Minibinder variants against a DUF3135 domain-containing protein

The target was a DUF3135 domain-containing protein from the Telluria group, possibly a single domain of it.

Target sequence: METLEQRITQGEQARQVLDNPAFAKAFADIEQEHVEAWKNSPARDPAGRETLWMTVKLLHKLRSTLEAAMTDGRLAKVDLEHEQAMLARERAEGVVIR

Starting binder sequence: MEELKARIFRRLFRDEEDLSAFIERYARWAEEVAREDDPESRRLVRFLEGLLSFLLAVREAGRRAS

Structure prediction before any mutation:
Amino acid sequence: METLEQRITQGEQARQVLDNPAFAKAFADIEQEHVEAWKNSPARDPAGRETLWMTVKLLHKLRSTLEAAMTDGRLAKVDLEHEQAMLARERAEGVVIR
Amino acid sequence: MEELKARIFRRLFRDEEDLSAFIERYARWAEEVAREDDPESRRLVRFLEGLLSFLLAVREAGRRAS
């Protein structure tokens, strides 16, 4: 079971990957290259066409995985901030039971 | 980053044998495309080599996590 902090860390790591300009360009270039190769692939080369299709599917699933981790980390950060705000309000109001 | 790569492994591939089959398939394809000596084929080979390097790193991360 992942903690809020673990979810935040994984989301930050995913964000760093997605926001890296060299990495983002590599994804875009690979996606564009495979789309262009697919359009120009000869019908007589079905193994090559299958491999191109599998590659595009792999890239989409990878990007989806990173985006999901980033979104989950953002939601965990909101939850942690709300938890911290609730605790700080309780402390500021002098509600200390000991 | 190793934990994110291990998560990628688990999400994208059933097991190490599945990932290794993809790596081998892309390596073969890269060799075939490399026989073509045109700008588009050279560009594709560079991208396939980058993909292979990434998949190898993902496999290594999965091995360390197991």

All structures and binding effects described here were predicted by computation, and none was measured in an experiment.

Step 1 changed E to R at position 32, in helix 2 of the starting binder, where E32 had no steady contact with the target. Predicted affinity decreased relative to the parent, meaning the best design so far, and the change was dropped. The variant could not be placed on the target with confidence, so no contacts were available to explain the result.

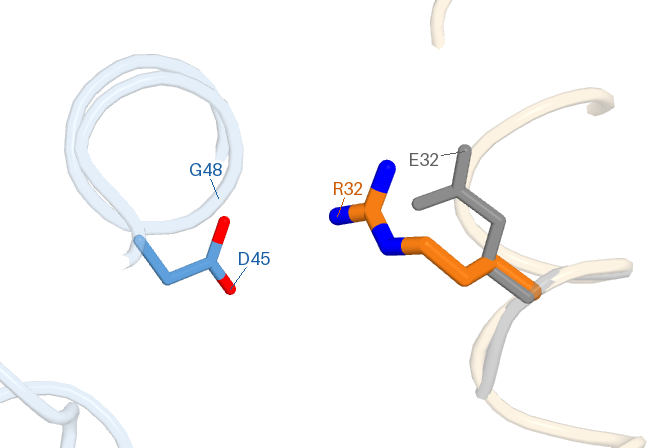
E to R at binder position 32, with the variant laid onto the parent's pose near target D45 and G48; in the close-ups, the old side chain is gray, the new one orange and the target's residues blue. These views use one predicted model apiece and draw its polar contacts as dashes; a bond that most other predictions lack is treated as absent in the text.

Step 2 combined R to M at position 25, E to K at position 40 and L to V at position 51. Binder R25, in helix 2, formed a salt bridge with target E50, hydrogen-bonded to T51 and lay against M54. In helix 3, binder E40 had no steady partner, and binder L51 only grazed target T55 and L58. Together the changes decreased predicted affinity, and the parent was kept. No reliable binding pose emerged. Losing the polar contacts of R25 was a plausible cause, but the three effects could not be separated.

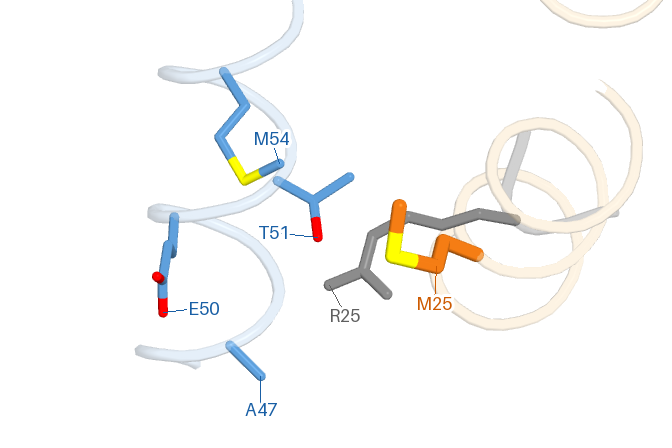
R to M at binder position 25, with target A47, E50, T51 and M54.

Step 3 changed F to L at position 47 in helix 3, where the binder's aromatic ring rested on target I30. Predicted affinity decreased, so F47 stayed. The placement of the variant was uncertain. The starting interface may have needed the ring's broad hydrophobic surface, although there were no new contacts to check this against.

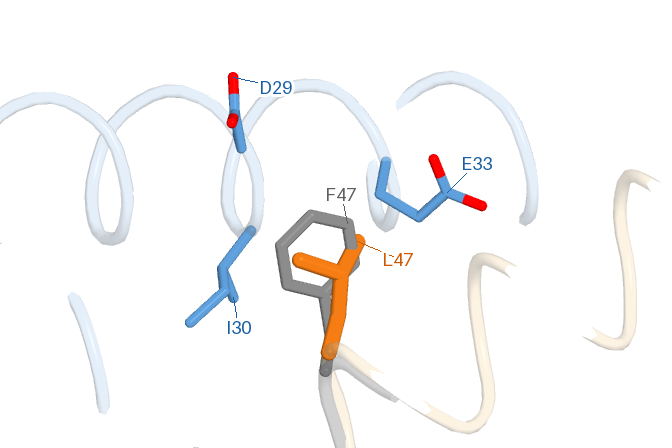
F to L at binder position 47, with the variant laid onto the parent's pose near target D29, I30 and E33.

In step 4, the change was I to M at position 8 in helix 1. Binder I8 sat against target L62. The result was a decrease in predicted affinity, and the change was discarded. No dependable pose was obtained, leaving it a conjecture that flexible methionine filled this spot less well than branched isoleucine.

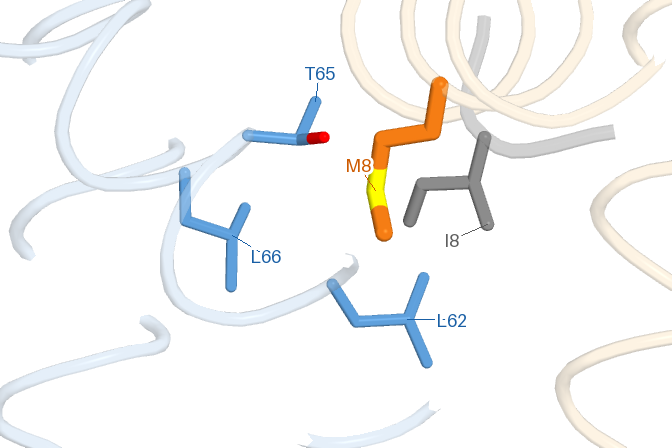
I to M at binder position 8, with target L62, T65 and L66.

Step 5 changed E to N at position 40, a helix 3 site where the binder made no lasting contact with the target. Predicted affinity decreased, and the starting design remained the parent. The complex could not be modelled confidently, and the loss went unexplained.

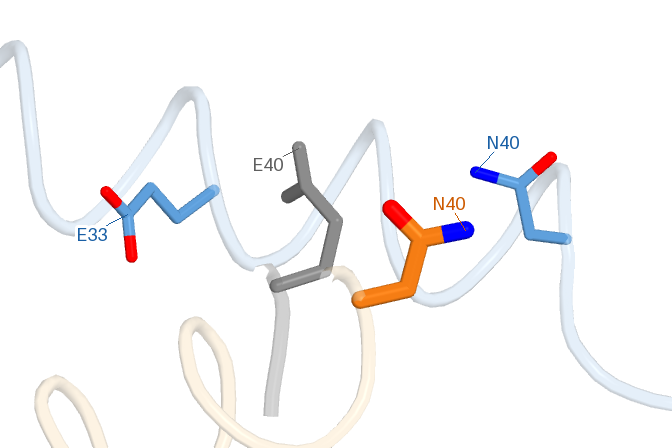
E to N at binder position 40, with the target's E33 and N40.

Step 6 combined R to Y at position 7, E to R at position 32 and G to I at position 50, one change in each helix. Binder R7 had hydrogen-bonded to target Q10, while binder E32 and G50 had no steady contacts. Predicted affinity increased greatly, and this variant became the parent.

Binder Y7 now lay against target Q10, T65 and A69, binder R32 formed a salt bridge with target D45, and binder I50 covered target I30. Elsewhere, binder E3 gained contacts with target T9 and Q10 and a hydrogen bond to Q13, while binder Y26 lost its contacts with target T51 and L58 and its hydrogen bond to T55. The tyrosine and isoleucine probably buried more surface, and replacing glycine may have steadied helix 3. No single change could be given the credit. Since R32 alone had lowered predicted affinity in step 1, any benefit from it apparently depended on one or both of the other changes.

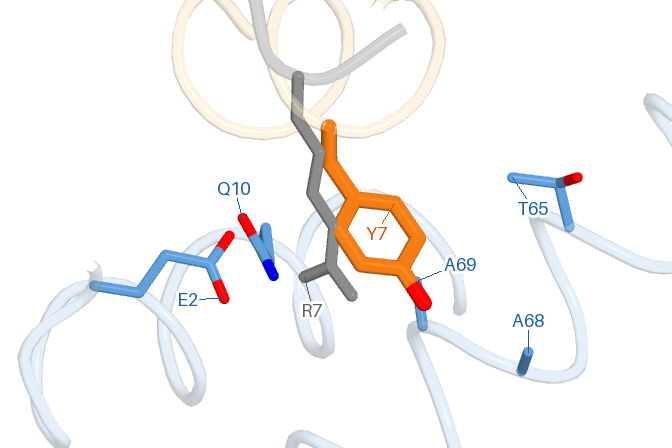
R to Y at binder position 7, with target E2, Q10, T65, A68 and A69.

Step 7 changed F to I at position 47. In the new parent, binder F47 touched target D29, I30 and E33. Predicted affinity was essentially unchanged, and the parent was retained. I47 still reached target I30 and E33 but not D29. Binder R10 gained a hydrogen bond to target Q10, while contacts from binder E3 to target Q10 and from binder L44 to target E33 disappeared. The ring seemed dispensable in this background, perhaps because binder I50 now also covered target I30.

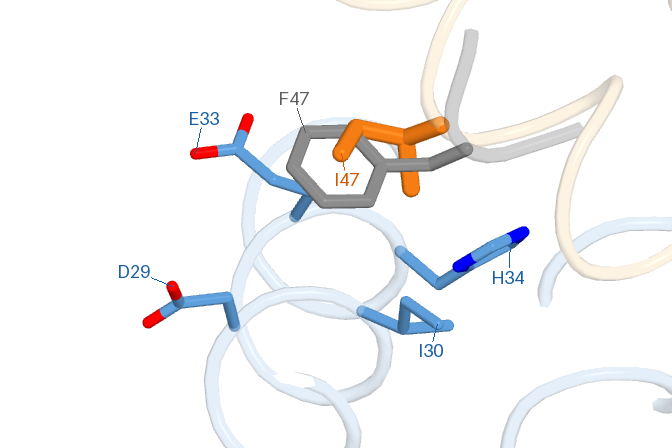
F to I at binder position 47, with target D29, I30, E33 and H34.

Step 8 changed L to V at position 4 in helix 1. Binder L4 nestled against target Q13, A14 and L66 and made a backbone hydrogen bond to Q13. Predicted affinity held about level, and the change was not carried forward. The shorter V4 kept all of these interactions except the one with L66. Binder I8 picked up target L66, and binder E3 added a backbone hydrogen bond to target Q13. Target L58 lost contact with binder L12 and F13 but gained Y26. These gains and losses may have roughly cancelled.

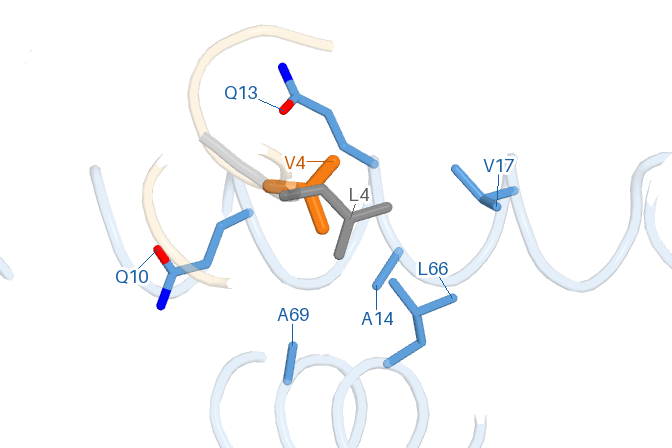
L to V at binder position 4, with target Q10, Q13, A14, V17, L66 and A69.

Step 9 changed F to A at position 47, replacing the binder ring that lay across target D29, I30 and E33. Predicted affinity increased, making this variant the parent. A47 remained in contact with target I30 and E33, and binder W29 lost a contact with target G48. The contacts did not account for the gain. One possibility was that, with binder I50 covering target I30, a small helix-favoring residue fitted beside the acidic D29 and E33 better than a bulky hydrophobic one. That would agree with the neutral result for isoleucine, while the loss with leucine had occurred in a binder without I50.

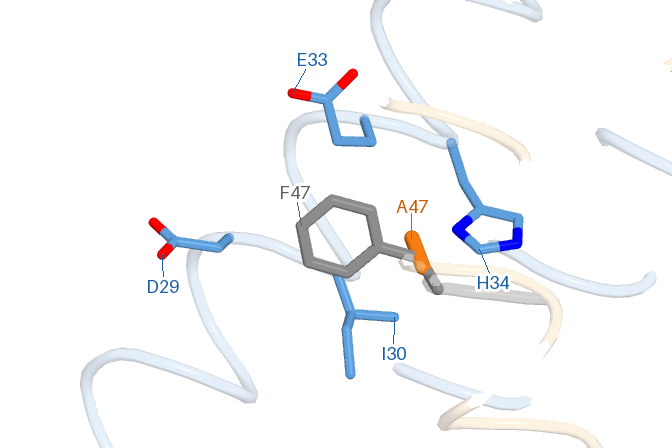
F to A at binder position 47, with target D29, I30, E33 and H34.

In step 10, the change was R to Y at position 43 in helix 3. Binder R43 ran alongside target E33 and formed a salt bridge with it. This decreased predicted affinity, so R43 was kept. Y43 hardly reached E33, and the likely cost was the charge pairing, which a neutral ring could not supply.

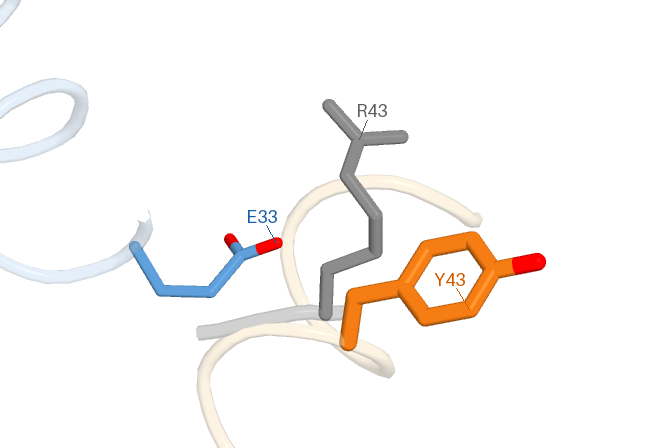
R to Y at binder position 43, with target E33.

Step 11 changed R to H at position 10 in helix 1, where binder R10 made a salt bridge with target E2. A decrease in predicted affinity followed, and the parent stood. H10 had no steady target contact. Being shorter and mostly uncharged at neutral pH, histidine was probably a poor partner for that loop glutamate.

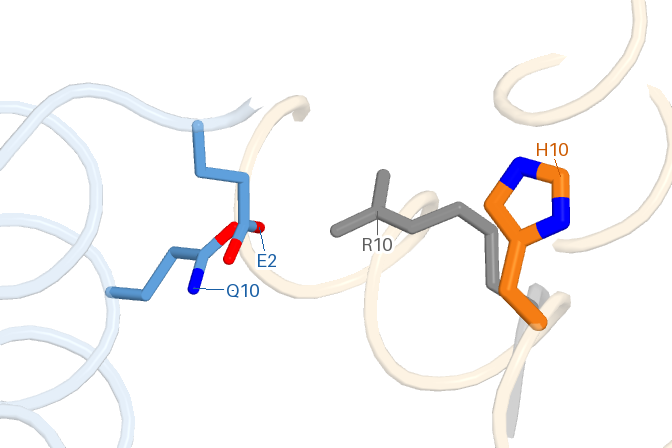
R to H at binder position 10, with target E2 and Q10.

Step 12 changed M to S at position 1, where the binder's N-terminal methionine leaned on target Q13 and V17. Predicted affinity decreased sharply, and the change was dropped. S1 touched Q13 and hydrogen-bonded to it but no longer reached V17. Binder E3 also lost its contact with target T9 and its hydrogen bond to Q13, and binder L4 lost its backbone hydrogen bond to Q13. The long nonpolar side chain seemed to hold the start of helix 1 in place in a way that the new polar contact could not.

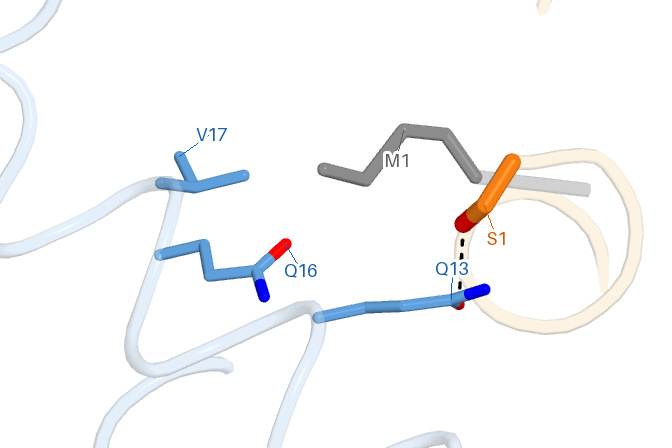
M to S at binder position 1, with target Q13, Q16 and V17.

Step 13 changed R to L at position 25. Binder R25 lay against target E50 and M54, with a salt bridge to E50 and a hydrogen bond to T51. There was a large decrease in predicted affinity, and R25 stayed. L25 made only packing contacts, with target T51 and T55. Binder L12 parted from target L58, binder F22 parted from target T55, and binder Y26 lost its hydrogen bond to target H34 while gaining contact with L58. Binder R43 now touched target D29 and came close to the like-charged target K25. Arginine's polar interactions probably helped position helix 2, a reading consistent with step 2.

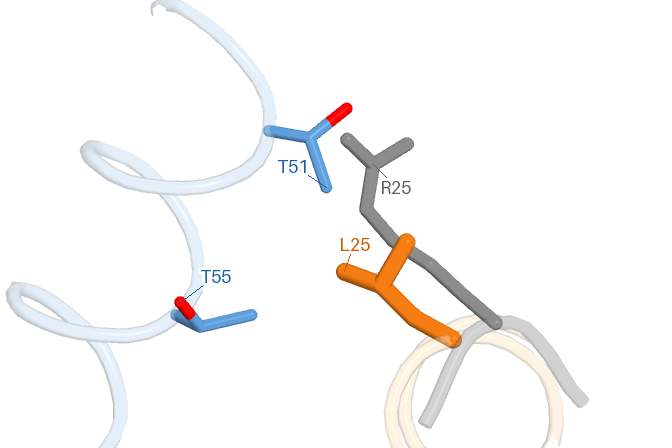
R to L at binder position 25, with the parent laid onto the variant's pose near target T51 and T55.

Step 14 changed M to I at position 1, where binder M1 contacted target Q13 and V17. Predicted affinity decreased greatly, leaving the parent in place. I1 only brushed those two residues, and binder E3 lost its contact with target T9. Taken with the serine variant, this suggested that hydrophobicity alone was insufficient and that the site needed methionine's reach and flexibility.

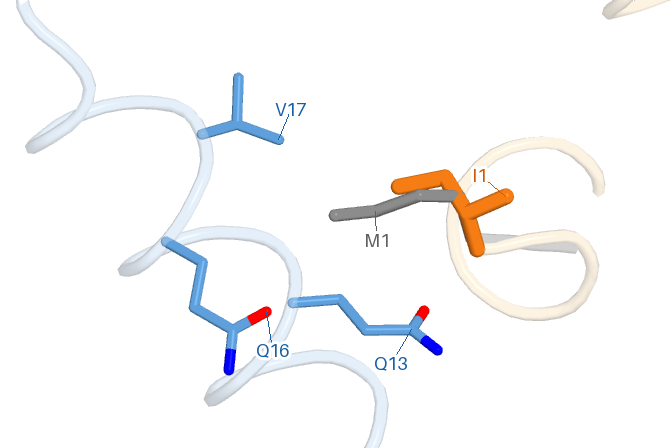
M to I at binder position 1, with target Q13, Q16 and V17.

In step 15, the change was R to D at position 32, where binder R32 formed a salt bridge with target D45. The charge reversal decreased predicted affinity and was not kept. D32 found no steady partner, as might be expected of a short acidic side chain near another aspartate. This supported a contribution from the salt bridge in this parent, even though R32 had been unfavorable in the starting design.

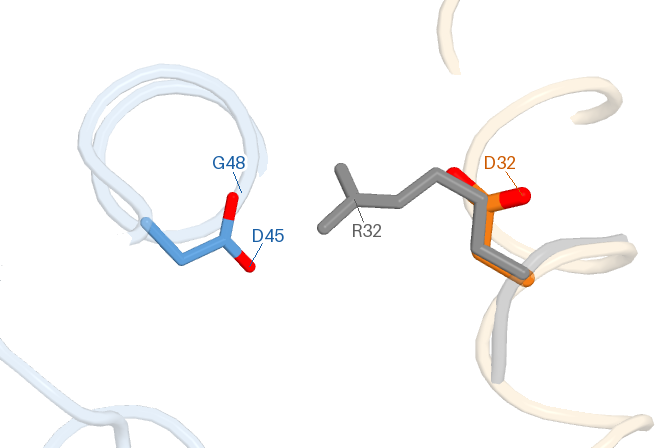
R to D at binder position 32, with target D45 and G48.

Step 16 changed L to A at position 48 in helix 3, where binder L48 pressed against target H34. Predicted affinity increased, and the variant became the parent. A48 made only marginal contact with H34, and no new interaction explained the gain. Alanine may have eased crowding around the histidine, which also met binder Y26 and L44.

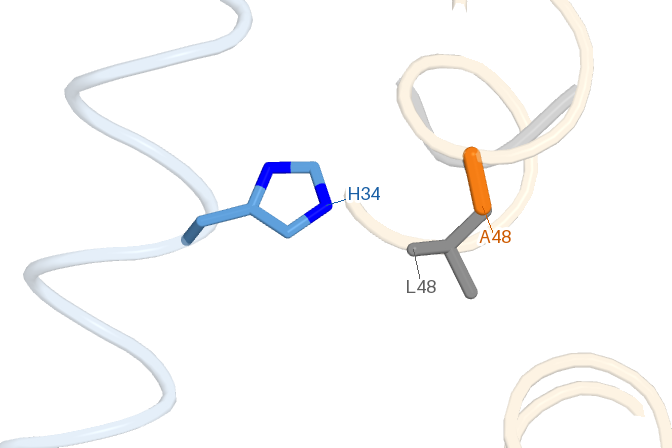
L to A at binder position 48, with target H34.

The step 16 variant was the best design overall, with a confidently modelled interface and a large increase in predicted affinity over the start. It carried R to Y at position 7, E to R at position 32, F to A at position 47, L to A at position 48 and G to I at position 50.

Final binder sequence: MEELKAYIFRRLFRDEEDLSAFIERYARWAERVAREDDPESRRLVRAAEILLSFLLAVREAGRRAS

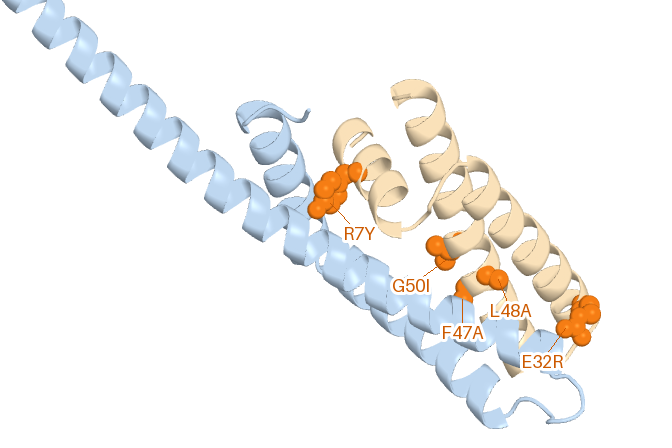
The whole final complex, with the target in pale blue, the binder in pale orange and the side chains that differ from the start as orange spheres.

Overall, the predictions favored a binder with a broad hydrophobic face. Long, flexible M1 reached target Q13 and V17, and binder L4, Y7, I8 and L12 covered target residues including A14, L62, T65, L66 and A69, with valine tolerated at position 4. The binder's aromatic F22, Y26 and W29, which were never varied, lay over target T51, L52, M54, T55 and L58. On helix 3, the favored arrangement was hydrophobic I50 against target I30, with small side chains at binder positions 47 and 48 near target E33 and H34. Y7 and I50 were supported only as part of a combination with R32.

Around that face, the predictions favored long, positive side chains, with binder R10, R25, R32 and R43 paired with target E2, E50, D45 and E33, respectively. They argued against giving up those arginines, placing methionine at position 8 or restoring the original bulky residues at positions 47 and 48. The changes most to be avoided, by predicted affinity, were shortening the side chain at position 1 and making position 25 nonpolar.